Scientist: The target is a bacterial GIY-YIG domain-containing protein: MLMAFYVYIMANRRNGTLYIGSTDDLARRVFEHQSQVRGFTAKYGCTMLVWFERHETRESALIRERRLKEWLRSWKLMLIEESNPDWRDLGSDFLG

The starting nanobody, numbered sequentially along its chain, is: QVQLVETGGGLVQPGGSLRLSCTASGFTGRLNTETWYRQAPGKQRELVAVIFVALGYTNYTDSVRGRFTISRDNTKNMVYLQMNSLKPEDTAVYYCNVQYVASWGQGTQVTVSS

Structure prediction before any mutation:
């Protein structure tokens, strides 16, 4: 069975509050973030998927997630803007 | 399966320069970012510099900005850290890492005499 794992970043706006996570079902996880009434993303309104990265194994996704959480904010912003300079909500392309 | 080897460290006087090299071998995936970290005795490992492989963008921690330069030779799959205007507080073991490799190399010792 081929499985895909994702590391992703949610945001509330351009240059806003960021949430970093990993999952084996990106579409479901993004929907949960947009639908939650509790938790970090509900508290700060982080409903836009602004970046993601596909991984072949759960281990590599978890390592990448841990490393990205330790990055300086300006490095995270550069990561997002390299592939998504307009801060588009990538969830609409992925989900829709 | 991925091996990280850091070289180029040494003993230098304040104000001196060193160029560190990192070789990543056994790598079969696509690289996105490569980073340098450092760890002084008794301290936590800290970020130093990052290079984004596709477009060549770079970033640095504030304490080294303007003094250190990260670069990459894509044909040799090597990453460099040019360190200028070295200070005693730069003394540490320096490590390179690629985006999803869990293990660390042995690192390379940089000692700046005070």
């Amino acid at each position: 069975m081929l499985m895909a794992f994702y590391v992703y970043i949610m945001a509330n706006r351009r240059n806003g509050t960021l949430y970093i996570g990993s999952t084996d079902d990106l579409a479901r996880r993004v929907f949960e973030h947009q639908s939650q009434v509790r938790g970090f993303t509900a508290k700060y309104g982080c409903t836009m998927l602004v970046w993601f990265e596909r991984h072949e194994t759960r281990e590599s996704a978890l390592i990448r997630e841990r490393r990205l959480k330790e990055w300086l904010r300006s490095w995270k912003l550069m990561l997002i803007e390299e592939s998504n300079p307009d801060w588009r909500d990538l969830g609409s392309d992925f989900l829709g | 399966q991925v091996q990280l080897v850091e070289t180029g460290g040494g003993l230098v006087q304040p104000g001196g320069s060193l160029r560190l090299s990192c070789t990543a071998s056994g790598f079969t995936g696509r690289l996105n970012t490569e980073t340098w970290y450092r760890q002084a005795p008794g301290k936590q490992r800290e970020l130093v510099a990052v290079i984004f492989v596709a477009l060549g963008y770079t970033n640095y921690t504030d304490s080294v900005r303007g003094r250190f330069t990260i670069s990459r030779d894509n044909t040799k799959n090597m990453v460099y850290l040019q360190m200028n205007s070295l200070k005693p507080e730069d003394t540490a073991v320096y490590y390179c890492n690629v985006q999803y490799v869990a293990s660390w190399g042995q690192g390379t010792q940089v000692t700046v005499s005070s």

How does it sit?

Colleague: It lies across a mostly helical surface. The binder's CDR2 and nearby framework cover the target's Trp71, Trp75, Met78, Leu79 and Glu82. CDR3 meets the target's His55, Ser60, Ile63, Arg64 and Arg67, while CDR1 hydrogen-bonds to its Glu53 and Arg64. Every structure and outcome here comes from prediction, with nothing measured in an assay.

Scientist: What does F52R do in CDR2?

Colleague: It is expected to be a much weaker binder. The binder's Phe52 nestles among the target's Trp71, Met78, Leu79 and Glu82, and with arginine the complex cannot be placed reliably. This largely oily patch probably accommodates charge poorly.

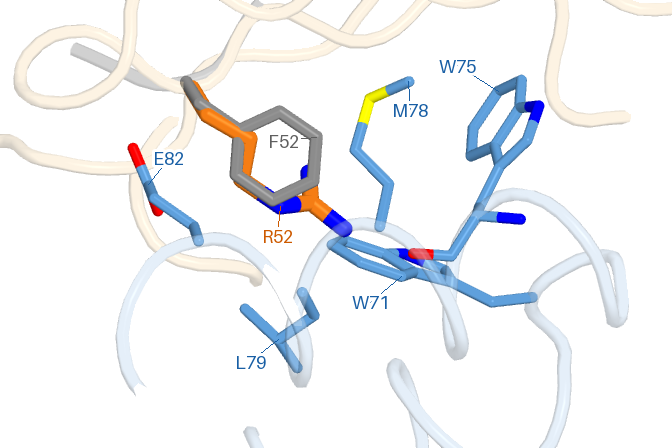
F52R laid onto the earlier pose near target Trp71, Trp75, Met78, Leu79 and Glu82, with the old side chain gray, the new orange and the target blue. These views use one predicted model apiece and draw its polar contacts as dashes; the discussion ignores those that don't recur across predictions.

Scientist: And F52W?

Colleague: The modelled interface deteriorates sharply, again leaving the pose uncertain. Tryptophan is aromatic too, but may be too bulky for the space phenylalanine fills.

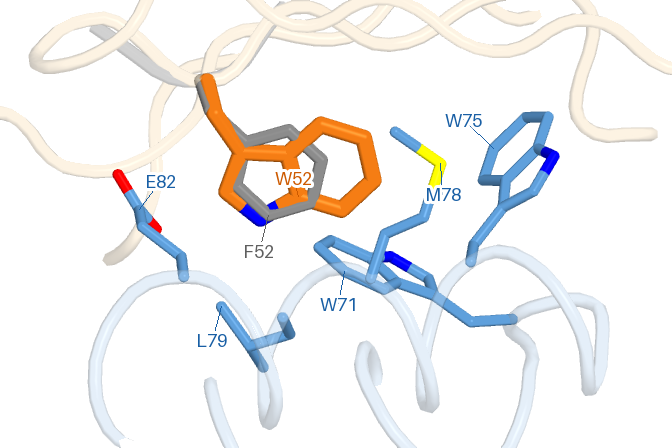
F52W beside target Trp71, Trp75, Met78, Leu79 and Glu82.

Scientist: What about A54R, in the same loop?

Colleague: Predicted affinity is higher, and this becomes the current lead. Alanine only grazes the target's Glu82, whereas arginine forms a salt bridge with it and hydrogen-bonds to its backbone. A polar partner for that glutamate plausibly helps.

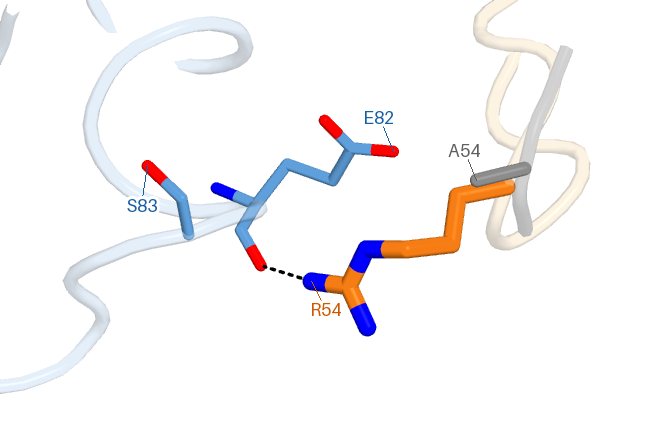
A54R with target Glu82 and Ser83.

Scientist: Next door, L55Y?

Colleague: Predicted affinity holds level. Tyrosine rests against the target's Glu82 as leucine does. The binder's Arg54 loses its bonds to that residue, and the contacts don't explain why this costs nothing.

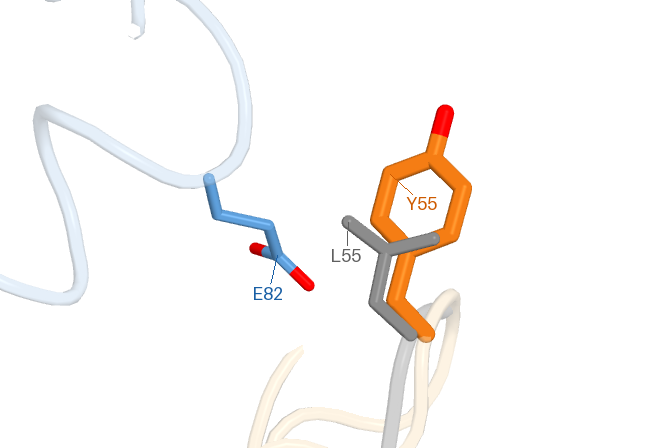
L55Y beside target Glu82.

Scientist: How does A102I fare in CDR3?

Colleague: The modelled interface improves, so the swap is carried forward. Alanine touches only the target's Ile63; isoleucine also reaches Glu59 and Ser60, and its backbone hydrogen-bonds to Arg67. The larger, branched side chain likely covers this helix more fully.

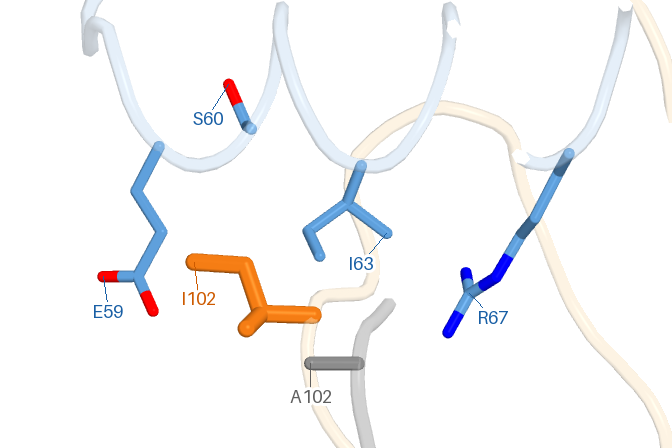
A102I with target Glu59, Ser60, Ile63 and Arg67.

Scientist: And Q99G, also in CDR3?

Colleague: That variant is a far poorer predicted binder. Glutamine lies against the target's Glu53 and Arg64, while glycine keeps no stable contact. The binder's Asn32 gains a hydrogen bond to Arg64, but its Arg54 loses the salt bridge. In this design, the glutamine may help steady the loop.

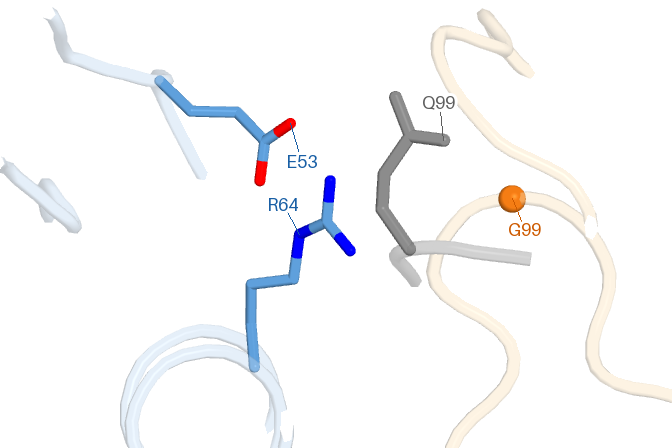
Q99G near target Glu53 and Arg64.

Scientist: What happens with T28M/Q99N, spanning CDR1 and CDR3?

Colleague: It is greatly inferior by the score. In the current lead, Thr28 just brushes the target's Glu56 and Gln99 meets Glu53 and Arg64; the variant has no dependable pose. The shorter amide might fall short, but neither swap can be singled out.

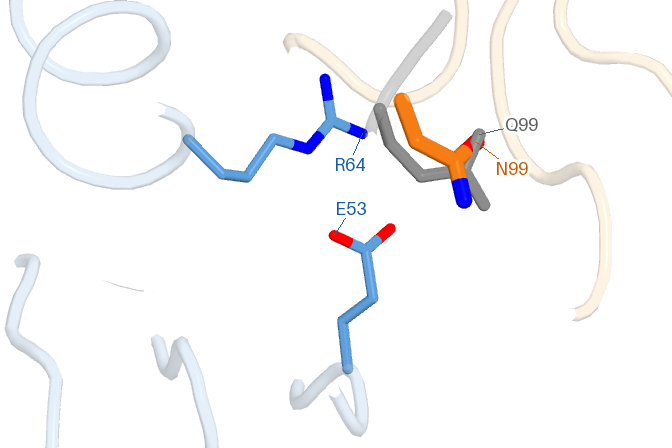
Q99N laid onto the earlier pose, near target Glu53 and Arg64.

Scientist: And T33D/V101S, in those same loops?

Colleague: This is expected to be a stronger binder and becomes the current lead. Aspartate replaces threonine's hydrogen bond to the target's Arg64 with a salt bridge and still touches Trp71, though it sits near the like-charged Glu53. Serine keeps valine's backbone bond to the target's Arg67 and adds a side-chain one, while the binder's Ile102 loses its own. Both swaps suit arginine partners, so the credit stays with the pair.

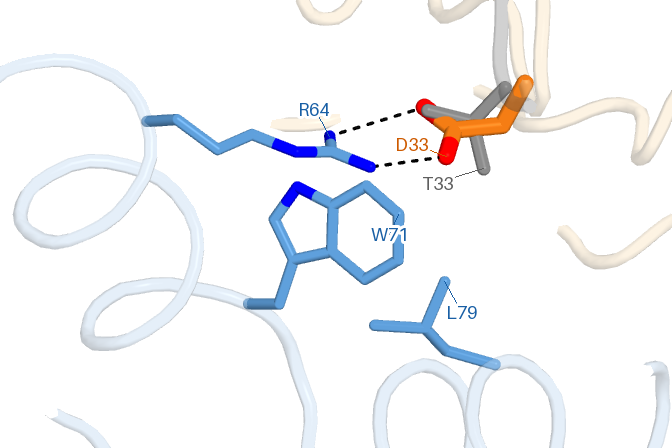
T33D with target Arg64, Trp71 and Leu79.

Scientist: What of Y100I in CDR3?

Colleague: The score is about the same. The binder's tyrosine now only skims the target's Arg54, His55 and Ser60, and isoleucine skims His55 and Ser60. The ring seems to contribute little.

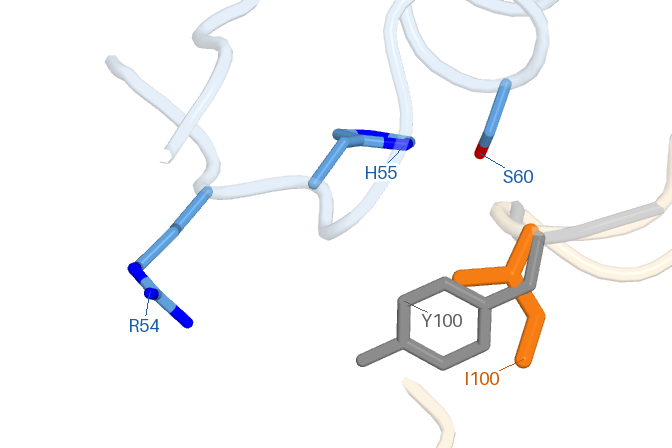
Y100I near target Arg54, His55 and Ser60.

Scientist: What does Q99G do on the current lead?

Colleague: This time predicted affinity is essentially unchanged. Glycine gives up the packing against the target's Glu53 and Arg64, while the binder's Asn32 gains a hydrogen bond to Glu53 and CDR2 rearranges its contacts with Glu82. Perhaps Asp33 and Ser101 now secure this region well enough to make the glutamine dispensable.

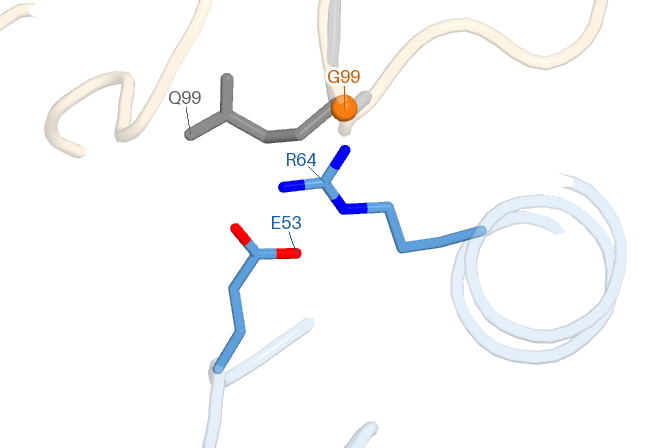
Q99G near target Glu53 and Arg64.

Scientist: Back in CDR2, F52D?

Colleague: Predicted affinity is much lower, and no trustworthy pose emerges. Aspartate removes the ring from the target's Trp71, Met78 and Leu79 and would bring negative charge near Glu82. With arginine and tryptophan, this suggests a site selective for both oiliness and size.

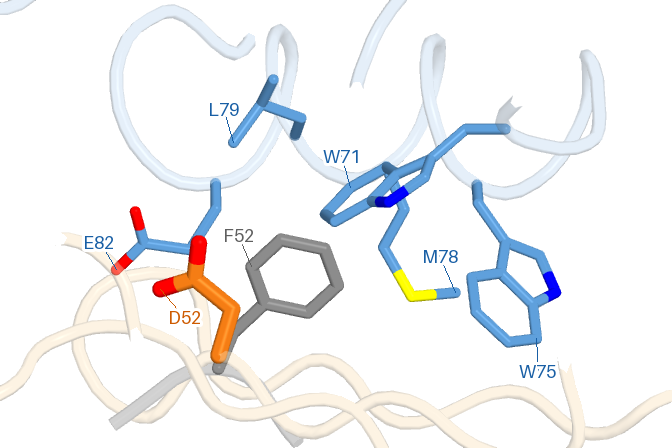
F52D laid onto the earlier pose, near target Trp71, Trp75, Met78, Leu79 and Glu82.

Scientist: And E34M in CDR1?

Colleague: It is a comparable predicted binder. Neither side chain makes lasting contact with the target, which may be why. The binder's neighboring Thr35 loses touch with the target's Trp71 at no evident cost.

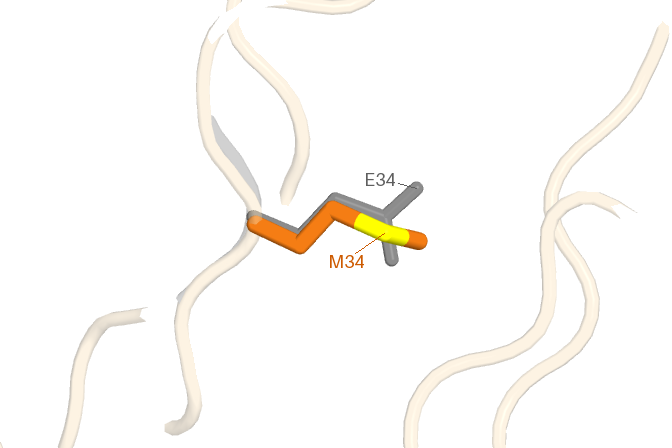
E34M, with no target residue close enough to be drawn.

Scientist: How about L55S/Q99G?

Colleague: The modelled interface neither improves nor deteriorates. Where leucine hardly reaches the target's Glu82, serine hydrogen-bonds to it through backbone and side chain, and glycine again sheds glutamine's packing. The binder also loses Arg54's salt bridge and Tyr57's contacts, so gains and losses may cancel.

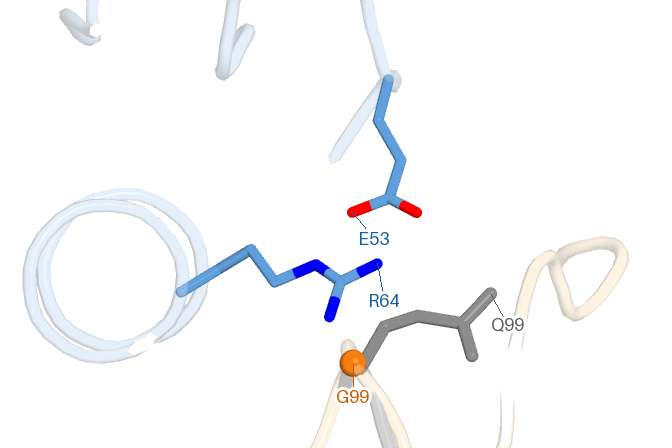
Q99G, from the double variant, near target Glu53 and Arg64.

Scientist: T35L, at the end of CDR1?

Colleague: It scores level with the current lead. Threonine touches the target's Trp71, and leucine reaches Trp75 as well. An oily side chain suits those rings, but the wider contact brings no predicted gain.

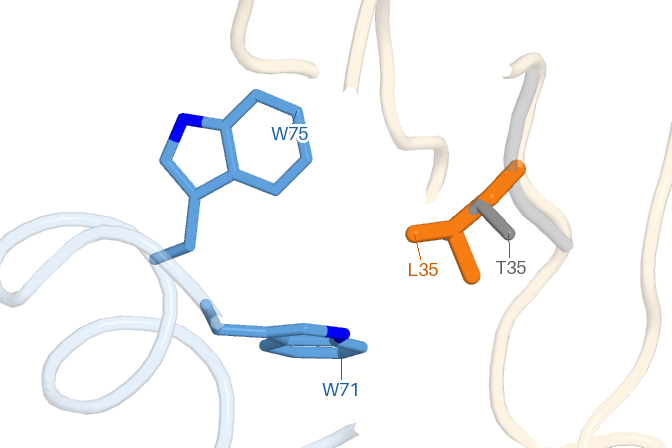
T35L with target Trp71 and Trp75.

Scientist: What does Y57F do in CDR2?

Colleague: Expected binding stays similar. Phenylalanine keeps tyrosine's packing against the target's Met78 and Glu82, so the hydroxyl appears unnecessary.

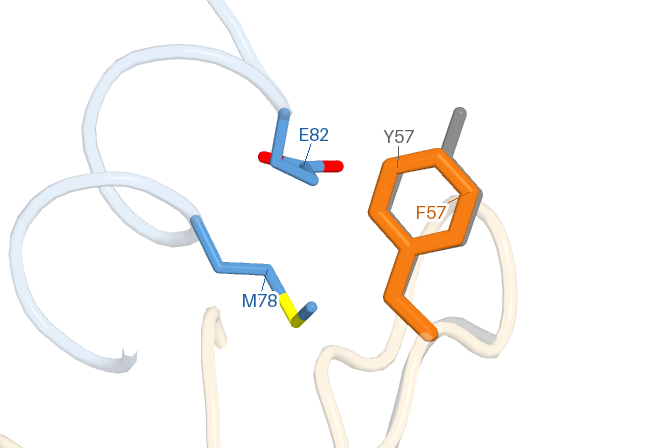
Y57F beside target Met78 and Glu82.

Scientist: And Y57K?

Colleague: The score hardly moves. Lysine retains contact with the target's Met78, probably through its hydrocarbon stem, but makes no salt bridge with Glu82. Even the ring seems optional here.

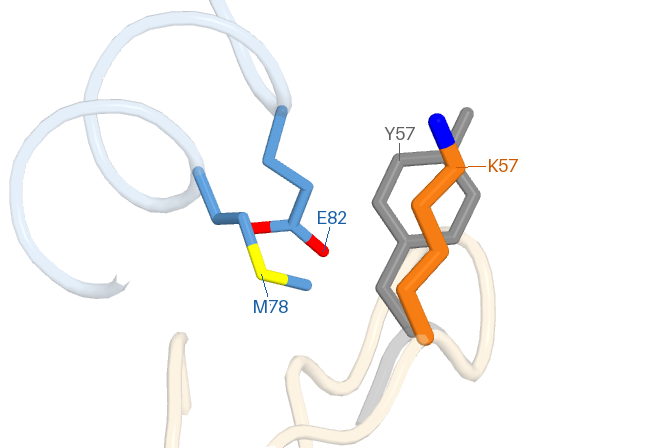
Y57K beside target Met78 and Glu82.

Scientist: What about I102V in CDR3?

Colleague: Predicted affinity is much the same. Valine covers the target's Glu59 and Ile63 as isoleucine does, and touches Ser60 too. Either branched side chain appears sufficient.

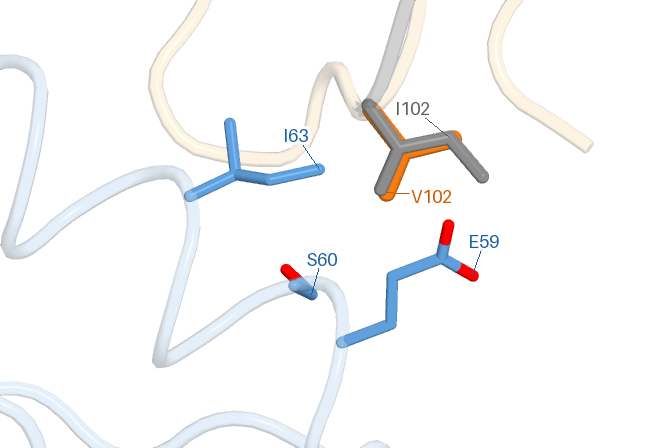
I102V with target Glu59, Ser60 and Ile63.

Scientist: And R54S in CDR2?

Colleague: It is expected to bind about as well. Arginine's salt bridge and packing with the target's Glu82 give way to a hydrogen bond from serine's backbone. The positive charge therefore looks inessential in this design.

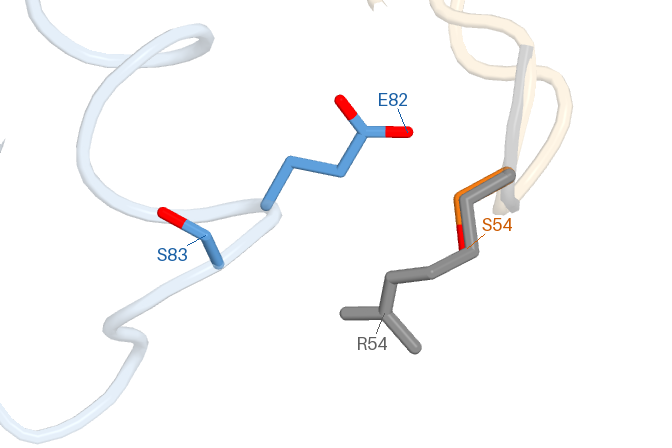
R54S with target Glu82 and Ser83.

Scientist: What does L55R bring beside it?

Colleague: The modelled interface is on a par with the current lead. Unlike leucine's glancing contact, arginine packs against the target's Glu82 and hydrogen-bonds to it, but the binder's Arg54 loses its salt bridge. Contacts around this glutamate seem largely interchangeable.

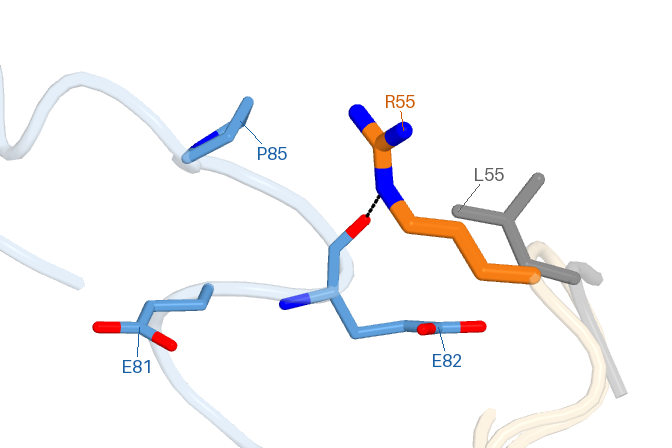
L55R near target Glu81, Glu82 and Pro85.

Scientist: Which design comes out best overall?

Colleague: The one carrying T33D/A54R/V101S/A102I. It is a far better predicted binder than the start, with a confidently modelled interface.

Its sequence is: QVQLVETGGGLVQPGGSLRLSCTASGFTGRLNDETWYRQAPGKQRELVAVIFVRLGYTNYTDSVRGRFTISRDNTKNMVYLQMNSLKPEDTAVYYCNVQYSISWGQGTQVTVSS

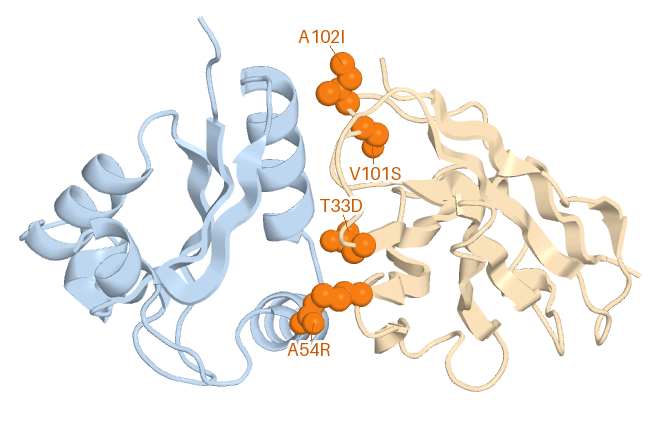
The whole final complex, with the target pale blue, the binder pale orange and side chains that differ from the start as orange spheres.

Scientist: So what does this target want from a binder?

Colleague: The predictions favor a hydrophobic core with polar contacts around it. The binder's Phe52 fits the patch formed by the target's Trp71, Met78 and Leu79, supported by binder Leu47 and Val50 against Trp71 and Trp75. At binder position 102, isoleucine or valine covers the target's Ile63.

They also favor the binder's Asp33 and Ser101, taken together, facing the target's Arg64 and Arg67, and arginine or serine at binder position 54 beside the target's Glu82. Binder positions 34, 35, 55, 57 and 100 tolerate the swaps tried, without predicted benefit.

What they disfavor is charge or a larger ring at binder position 52, and trimming the binder's Gln99 unless Asp33 and Ser101 are in place.